Scientist: The target is the OCT domain of the GTPase Obg from Staphylococcus epidermidis: KHTPSADKFTISRDDDGAYVVSGNAIERMFKMTDFNSDPAVRRFARQMRSMGIDDALRERGCSNGDIVRILGGEFEFVE

The starting nanobody, numbered sequentially along its chain, is: QLQLVESGGGLVQPGGSLRLSCEASGFTVSDAMMGWYRQAPGKQRELVAYILSDGYTNYADSVKGRFTISRDNAKNTVYLQMNSLRPEDTAIYYCAKLSHYRRGDDPDYWGKGTPVTVSS

Predicted starting complex, target first:
């Protein structure tokens, strides 16, 4: 058995030290999120966690207060 | 030393158009999520449009079909073309580098704002 459709993502580092998260699924979800809607933003945060992005960030050394960047948008990492 | 300078606001009749400009320095707008907020008297700020680093754009329902956000990377400038303006579009419009959605700390990297009045 193999991973069928990856909710795959890639974590890389920008020159300023931010953790850049990219990938088809997460970028699509980011684009569909209504950033004027608190429930929609909270739903996006939950989806990031369920995709394992938070865990992968921690494995890479990301800690409280570090910046996570998706398509230029910036979020503070909270453990 | 991030700096955002908005211009292009003014008084316009209903149905008219304005083009707002936002010149950025201290960072590259094409690497950022850039947006326009507006705030009318007595109301909370509303994010009306944004553009992502890959060029994807999004709009609040209240302006969809009437406003267009764009950028000119060579000039490090973001634009908001506002058509079919209505009195309810009256507000101070702010260009912003959008960051820290969970906690908007100082600086939120906002410009000084450019006022727009739509009135007959």
């Amino acid at each position: 058995k193999h991973t069928p459709s990856a909710d795959k993502f890639t974590i890389s580092r920008d020159d300023d030290g931010a953790y850049v998260v990219s990938g088809n699924a997460i970028e699509r979800m980011f684009k569909m999120t209504d950033f004027n809607s608190d429930p929609a933003v909270r739903r996006f945060a939950r989806q990031m966690r369920s995709m394992g992005i938070d865990d992968a960030l921690r494995e890479r050394g990301c800690s409280n207060g570090d910046i996570v960047r998706i398509l230029g948008g910036e979020f503070e990492f909270v453990e | 030393q991030l700096q955002l300078v908005e211009s292009g606001g003014g008084l316009v009749q209903p149905g008219g158009s304005l083009r707002l400009s936002c010149e950025a320095s201290g960072f590259t707008v094409s690497d950022a999520m850039m947006g326009w907020y507006r705030q009318a008297p007595g109301k909370q700020r509303e994010l009306v449009a944004y553009i992502l680093s890959d060029g994807y754009t999004n709009y609040a329902d209240s302006v969809k079909g009437r406003f267009t956000i764009s950028r000119d990377n060579a000039k490090n400038t973001v634009y908001l073309q506002m058509n079919s303006l209505r009195p309810e579009d009256t507000a101070i419009y702010y260009c912003a580098k959008l960051s820290h959605y969970r906690r908007g700390d100082d600086p939120d990297y906002w410009g000084k704002g450019t006022p727009v009045t739509v009135s007959s």

Colleague: All structures here are models, and the binding outcomes drawn from them are predictions, not measurements.

Scientist: The first design changes binder Asp31 to Arg in CDR1 and Arg102 to Thr in CDR3. Asp31 grazes target Gly72, while Arg102 sits near target Arg49. What happens?

Colleague: The calculation favors it, so it becomes the parent sequence. Arg31 forms a salt bridge with target Asp15, and Thr102 rests on target Phe75. Both the new charge pair and relief from repulsion may help.

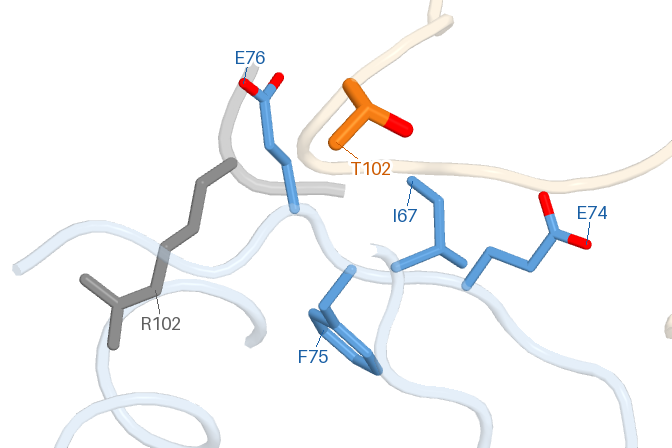
Arg102 to Thr, with the old side chain gray, the new one orange, and target Ile67, Glu74, Phe75 and Glu76 blue. These views use one predicted model apiece and draw its polar contacts as dashes; some don't hold up in repeat predictions, and the text doesn't count them.

Scientist: What about Met33 to Val with Lys97 to Asn? In CDR1, Met33 contacts target Phe30, Phe35, Gly72 and Gly73; in CDR3, Lys97 pairs with target Glu74.

Colleague: This scores far below the parent sequence. No reliable pose emerges, so I can only infer that the shorter side chains sacrifice hydrophobic packing and the salt bridge.

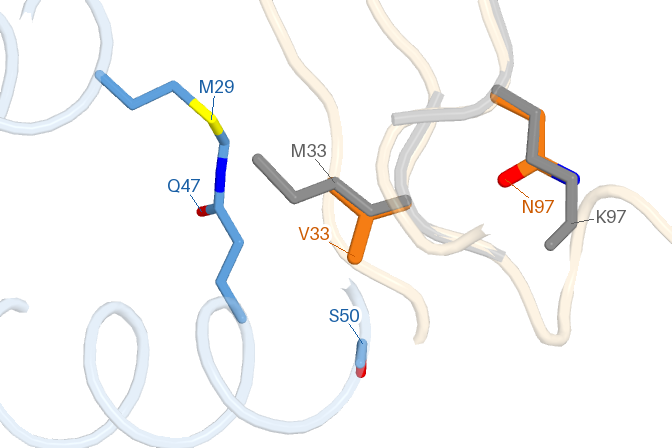
Met33 to Val and Lys97 to Asn, with target Met29, Gln47 and Ser50.

Scientist: And Lys97 to His with Tyr101 to Ile? Lys97 has that salt bridge, and Tyr101 leans on target Val41.

Colleague: The pair is disfavored. His97 hardly reaches target Glu74, while Ile101 meets target Phe35. Histidine is shorter than lysine and mostly neutral, so the lost charge pair is a plausible cause.

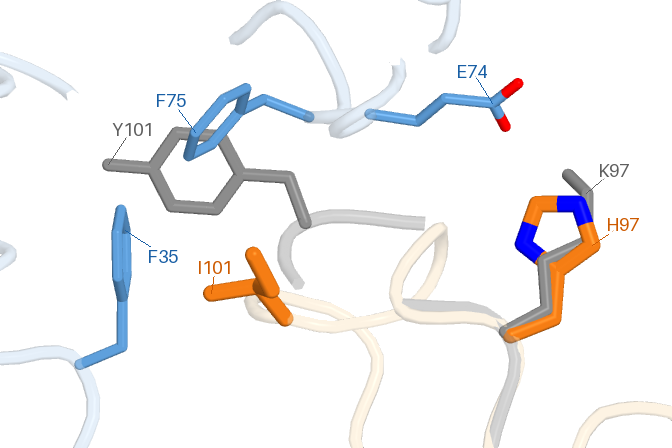
Tyr101 to Ile and Lys97 to His, with target Phe35, Glu74 and Phe75.

Scientist: Suppose Met33 to His, beside the target's phenylalanines, comes with Tyr56 to Gln in CDR2, where the ring lies against target Lys31?

Colleague: The calculation strongly disfavors that and cannot place the binder with confidence. A polar ring may suit the hydrophobic patch poorly, though Gln56 could also contribute.

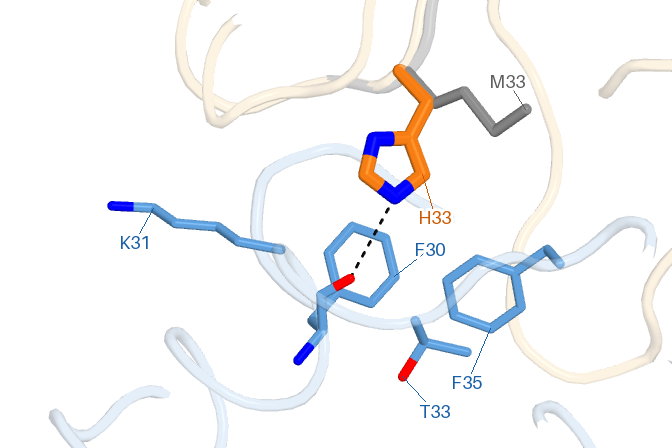
Met33 to His, with target Phe30, Lys31, Thr33 and Phe35.

Scientist: How do Ala32 to Leu and Thr102 to Tyr fare? Ala32 skims target Gly72, and Thr102 touches target Phe75.

Colleague: They score about level with the parent sequence, which stays. Leu32 reaches target Arg69; Tyr102 lies along target Glu74 to Glu76, hydrogen-bonding to the Phe75 backbone. The added contacts bring no evident benefit.

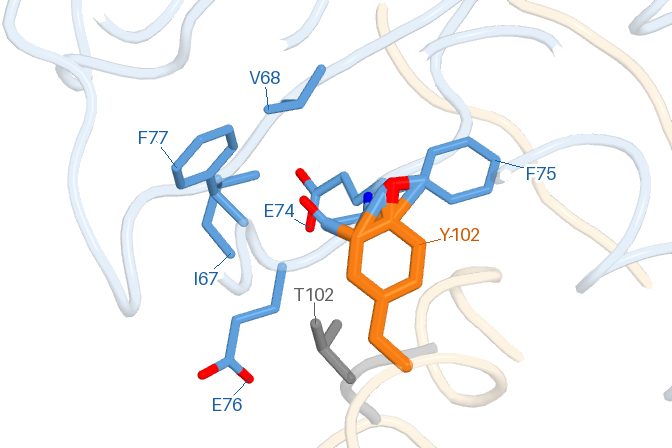
Thr102 to Tyr, with target Ile67, Val68 and Glu74 through Phe77.

Scientist: Take Met33 to Tyr, Ser53 to Leu and Tyr101 to Trp. Met33 covers the aromatic patch, Tyr101 touches target Val41, and Ser53 in CDR2 hydrogen-bonds to the target backbone at Leu71 and Gly72.

Colleague: That design scores far below the parent sequence. Trp101 nestles among target Phe30, Phe44, Ala45, Met48 and Phe75, but Tyr33 loses target Phe35, and Leu53 lacks the hydroxyl for serine's side-chain bonds. Those losses may outweigh the new packing.

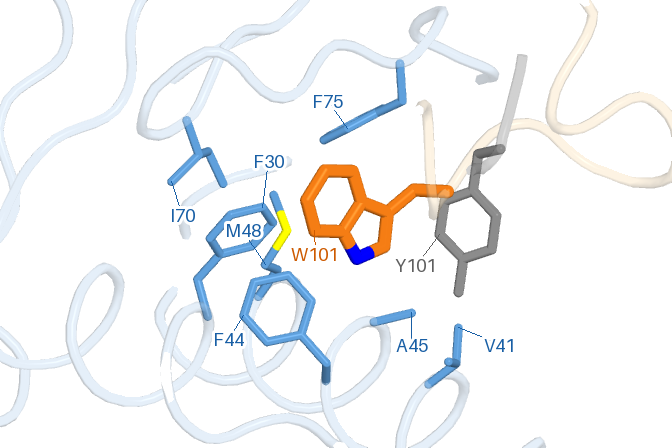
Tyr101 to Trp, with target Phe30, Phe44, Ala45, Met48 and Phe75.

Scientist: What of Tyr56 to Phe, Leu98 to Ile and Tyr101 to Thr? The tyrosines contact target Lys31 and Val41 respectively, while Leu98 brushes target Gly73 and Glu74.

Colleague: It is probably disfavored. Phe56 and Ile98 keep similar contacts, Thr101 meets target Val78 instead, and binder Met33 loses its packing against target Gly72. No clear cause stands out.

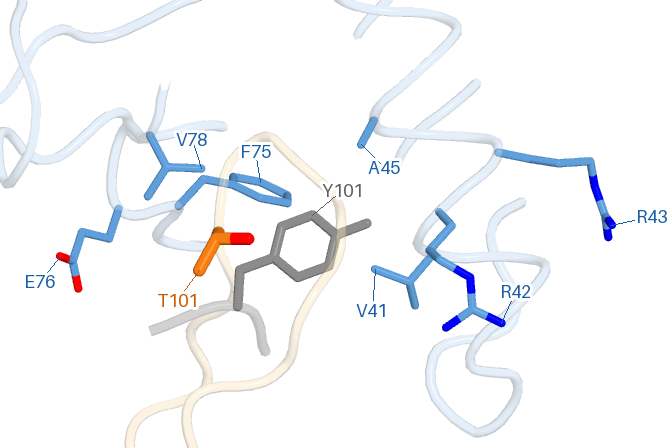
Tyr101 to Thr, with target Val41, Phe75, Glu76 and Val78.

Scientist: Consider Met33 to Trp, His100 to Val and Thr102 to Trp. The old residues touch the target's aromatic patch, Val41 and Phe75, respectively.

Colleague: The result is roughly a tie, and the parent sequence stays. Trp33 retains target Phe30 and Phe35, Val100 makes backbone hydrogen bonds with target Glu74 and Glu76, and Trp102 spreads across a surface including target Met48 and Phe75. Position 33 apparently tolerates a large hydrophobe here, although gains and losses could cancel.

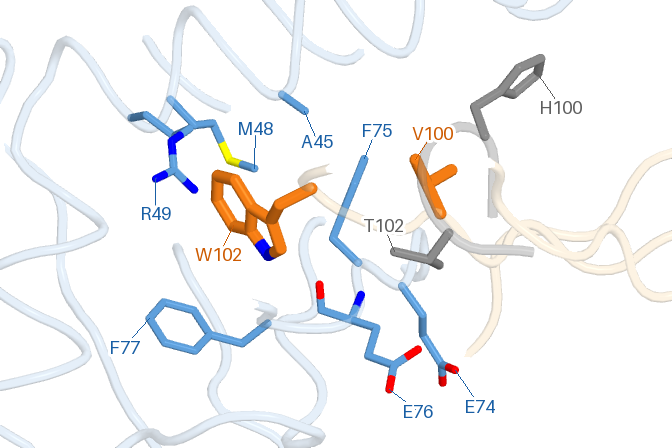
Thr102 to Trp and His100 to Val, with target Ala45, Met48, Arg49 and Glu74 through Phe77.

Scientist: And Ala32 to Asn with Leu52 to Met? Ala32 is just within reach of target Gly72; Leu52 in CDR2 sits against target Phe30, Lys31 and Leu71.

Colleague: The calculation disfavors them. Asn32 makes only glancing contacts, while Met52 keeps leucine's partners and adds target Phe35. The contacts don't explain the drop.

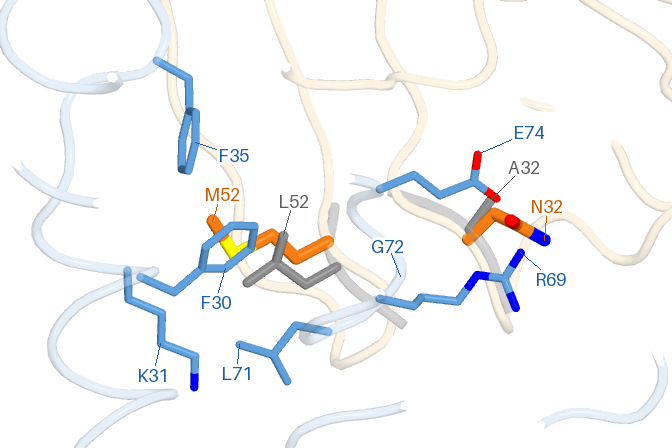
Leu52 to Met and Ala32 to Asn, with target Phe30, Lys31, Phe35, Leu71 and Gly72.

Scientist: What if Ala32 to Asn comes with Tyr56 to Glu and Thr102 to Asn? The old residues lie by target Gly72, Lys31 and Phe75, in that order.

Colleague: This scores below the parent sequence. Glu56 gains a salt bridge with target Lys31, but Asn32 remains peripheral and Asn102 leaves target Phe75. The charge pair may not repay the lost ring and packing.

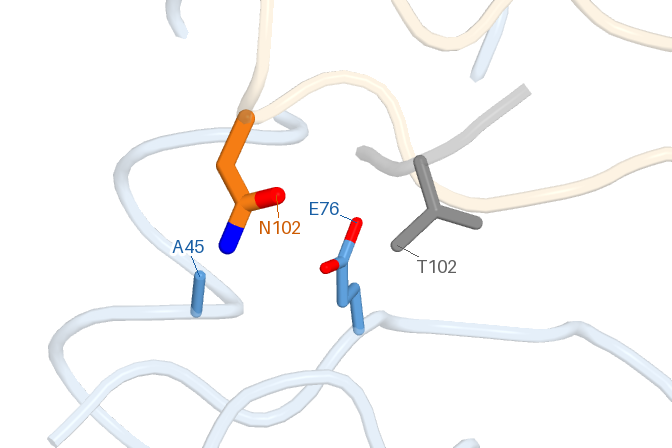
Thr102 to Asn, with target Ala45 and Glu76.

Scientist: How about His100 to Phe and Tyr101 to Asp? Both old residues rest against target Val41.

Colleague: This design is favored and becomes the parent sequence. Phe100 contacts target Phe35, Val41 and Phe75, with backbone hydrogen bonds to target Glu74 and Glu76. Asp101 scarcely touches anything. CDR3 seems to fit better along the target strand, though either mutation could be responsible.

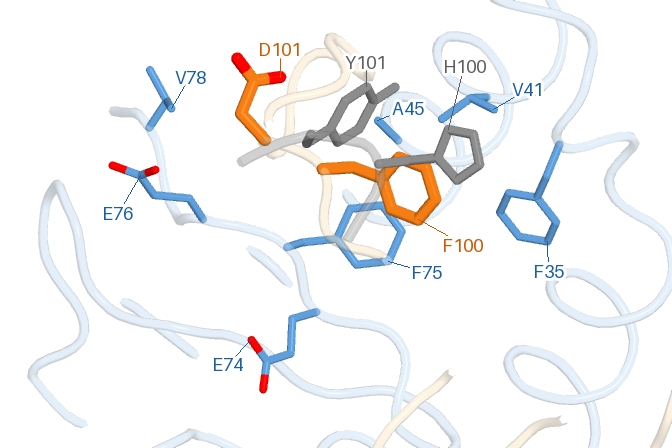
His100 to Phe and Tyr101 to Asp, with target Phe35, Val41 and Glu74 through Glu76.

Scientist: Then what about Phe100 to His and Asp101 to Thr at those same sites, plus Asp108 to Asn, where there is no steady target contact?

Colleague: The outcome is essentially unchanged, so the parent sequence stays. His100 keeps phenylalanine's contacts, Thr101 meets target Val78, and Asn108 stays free. Either ring seems able to fill position 100.

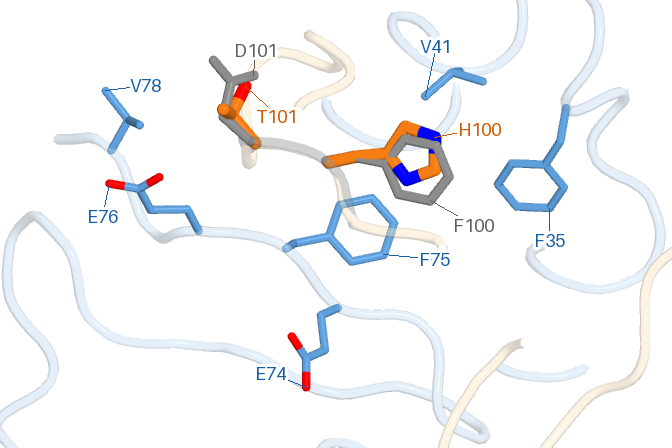
Phe100 to His and Asp101 to Thr, with target Phe35, Val41, Phe75 and Val78.

Scientist: What follows from Thr102 to Ser, Arg103 to Lys and Asp105 to Gly in CDR3? Thr102 now only skims the target around Phe75, Arg103 grazes target Arg42 and Val78, and Asp105 has no stable partner.

Colleague: The design scores above the parent sequence and replaces it. Ser102 hydrogen-bonds to target Glu76, whose backbone now bonds with binder Asp101 instead of Phe100. Lys103 and Gly105 make no lasting contact. The new bonds may help, as might altered loop flexibility.

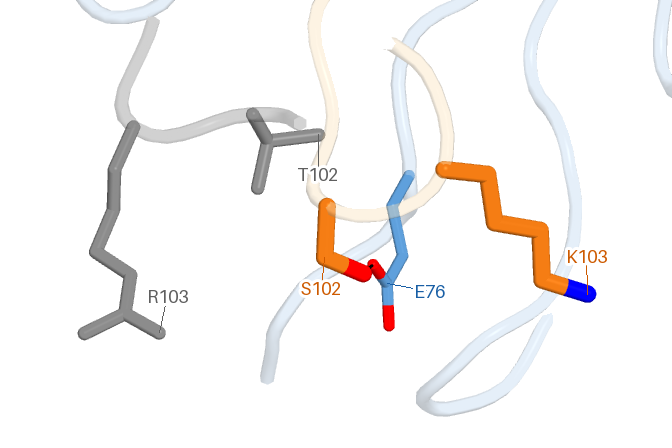
Thr102 to Ser and Arg103 to Lys, with target Glu76.

Scientist: And Leu98 to Ile with Asp108 to Asn? Leu98 lightly touches target Gly72 through Glu74, and Asp108 has no steady partner.

Colleague: They are slightly disfavored. Their own contacts are unchanged, but binder Arg31 loses a salt bridge with target Asp14, and binder Asp101 its bond to target Glu76. The effect may be indirect.

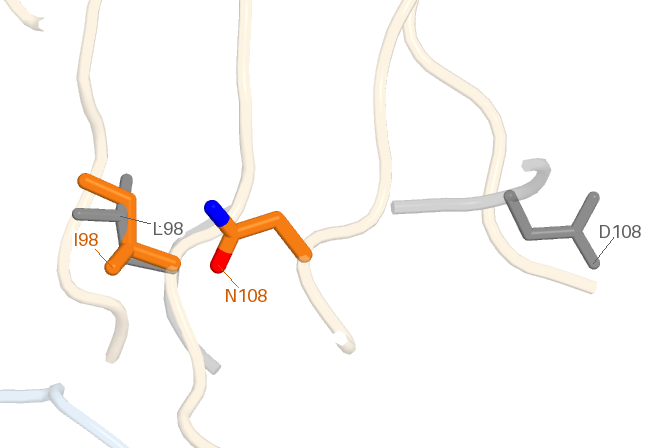
Leu98 to Ile and Asp108 to Asn, with no target residue near enough to draw.

Scientist: What about Ser53 to Val and Asp101 to Trp? Both old side chains hydrogen-bond to target backbone, Ser53 at Leu71 and Gly72, and Asp101 at Glu76.

Colleague: That scores below the parent sequence. Val53 keeps its backbone bond to target Leu71, and Trp101 lies against target Ile67, Phe75 and Glu76. Packing seems a poor substitute for the lost side-chain bonds.

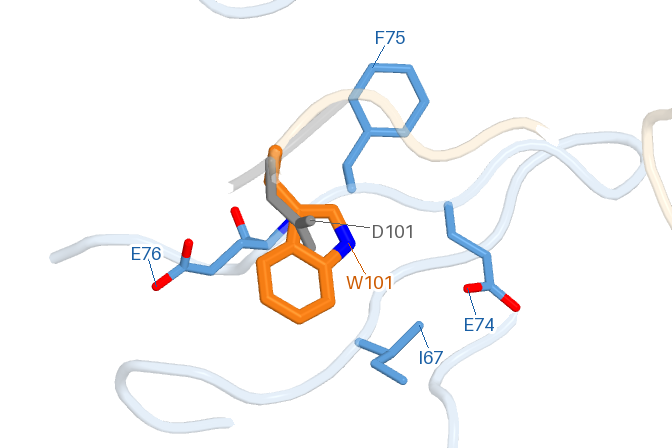
Asp101 to Trp, with target Ile67, Glu74, Phe75 and Glu76.

Scientist: Which design comes out best overall?

Colleague: The one carrying Arg31, Phe100, Asp101, Ser102, Lys103 and Gly105. It scores far above the start, with a confidently predicted interface: QLQLVESGGGLVQPGGSLRLSCEASGFTVSRAMMGWYRQAPGKQRELVAYILSDGYTNYADSVKGRFTISRDNAKNTVYLQMNSLRPEDTAIYYCAKLSFDSKGGDPDYWGKGTPVTVSS

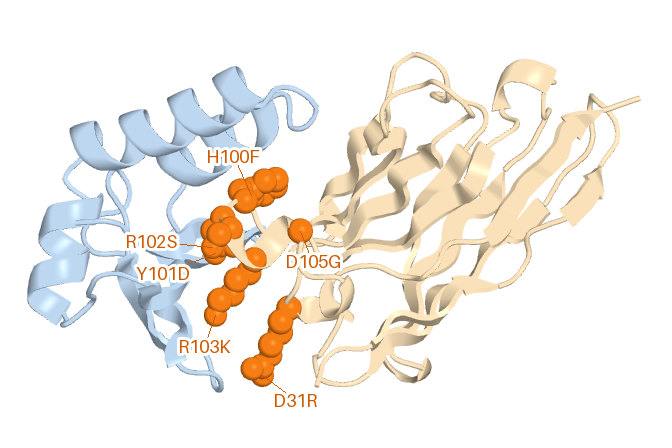
The final complex, with the target pale blue, the binder pale orange and mutated side chains as orange spheres.

Scientist: So what does this target want from a binder?

Colleague: The predictions favor hydrophobic cover over target Phe30, Phe35, Val41 and Phe75, supplied by binder Met33, Tyr50, Leu52 and a ring at position 100. They favor small polar residues at binder positions 53, 101 and 102, bonding to target Leu71, Gly72 and Glu76. Around these, binder Arg31, Asp54 and Lys97 pair with target Asp14, Lys31 and Glu74, while binder Tyr56 rests on that lysine.

They disfavor designs with valine, histidine or tyrosine at binder position 33, a hydrophobe at 53 alongside tryptophan at 101, or a replacement for Lys97 or Tyr56. Those mutations all come in combinations, so individual blame is uncertain. Extra contact from bulky side chains is not enough to improve predicted binding.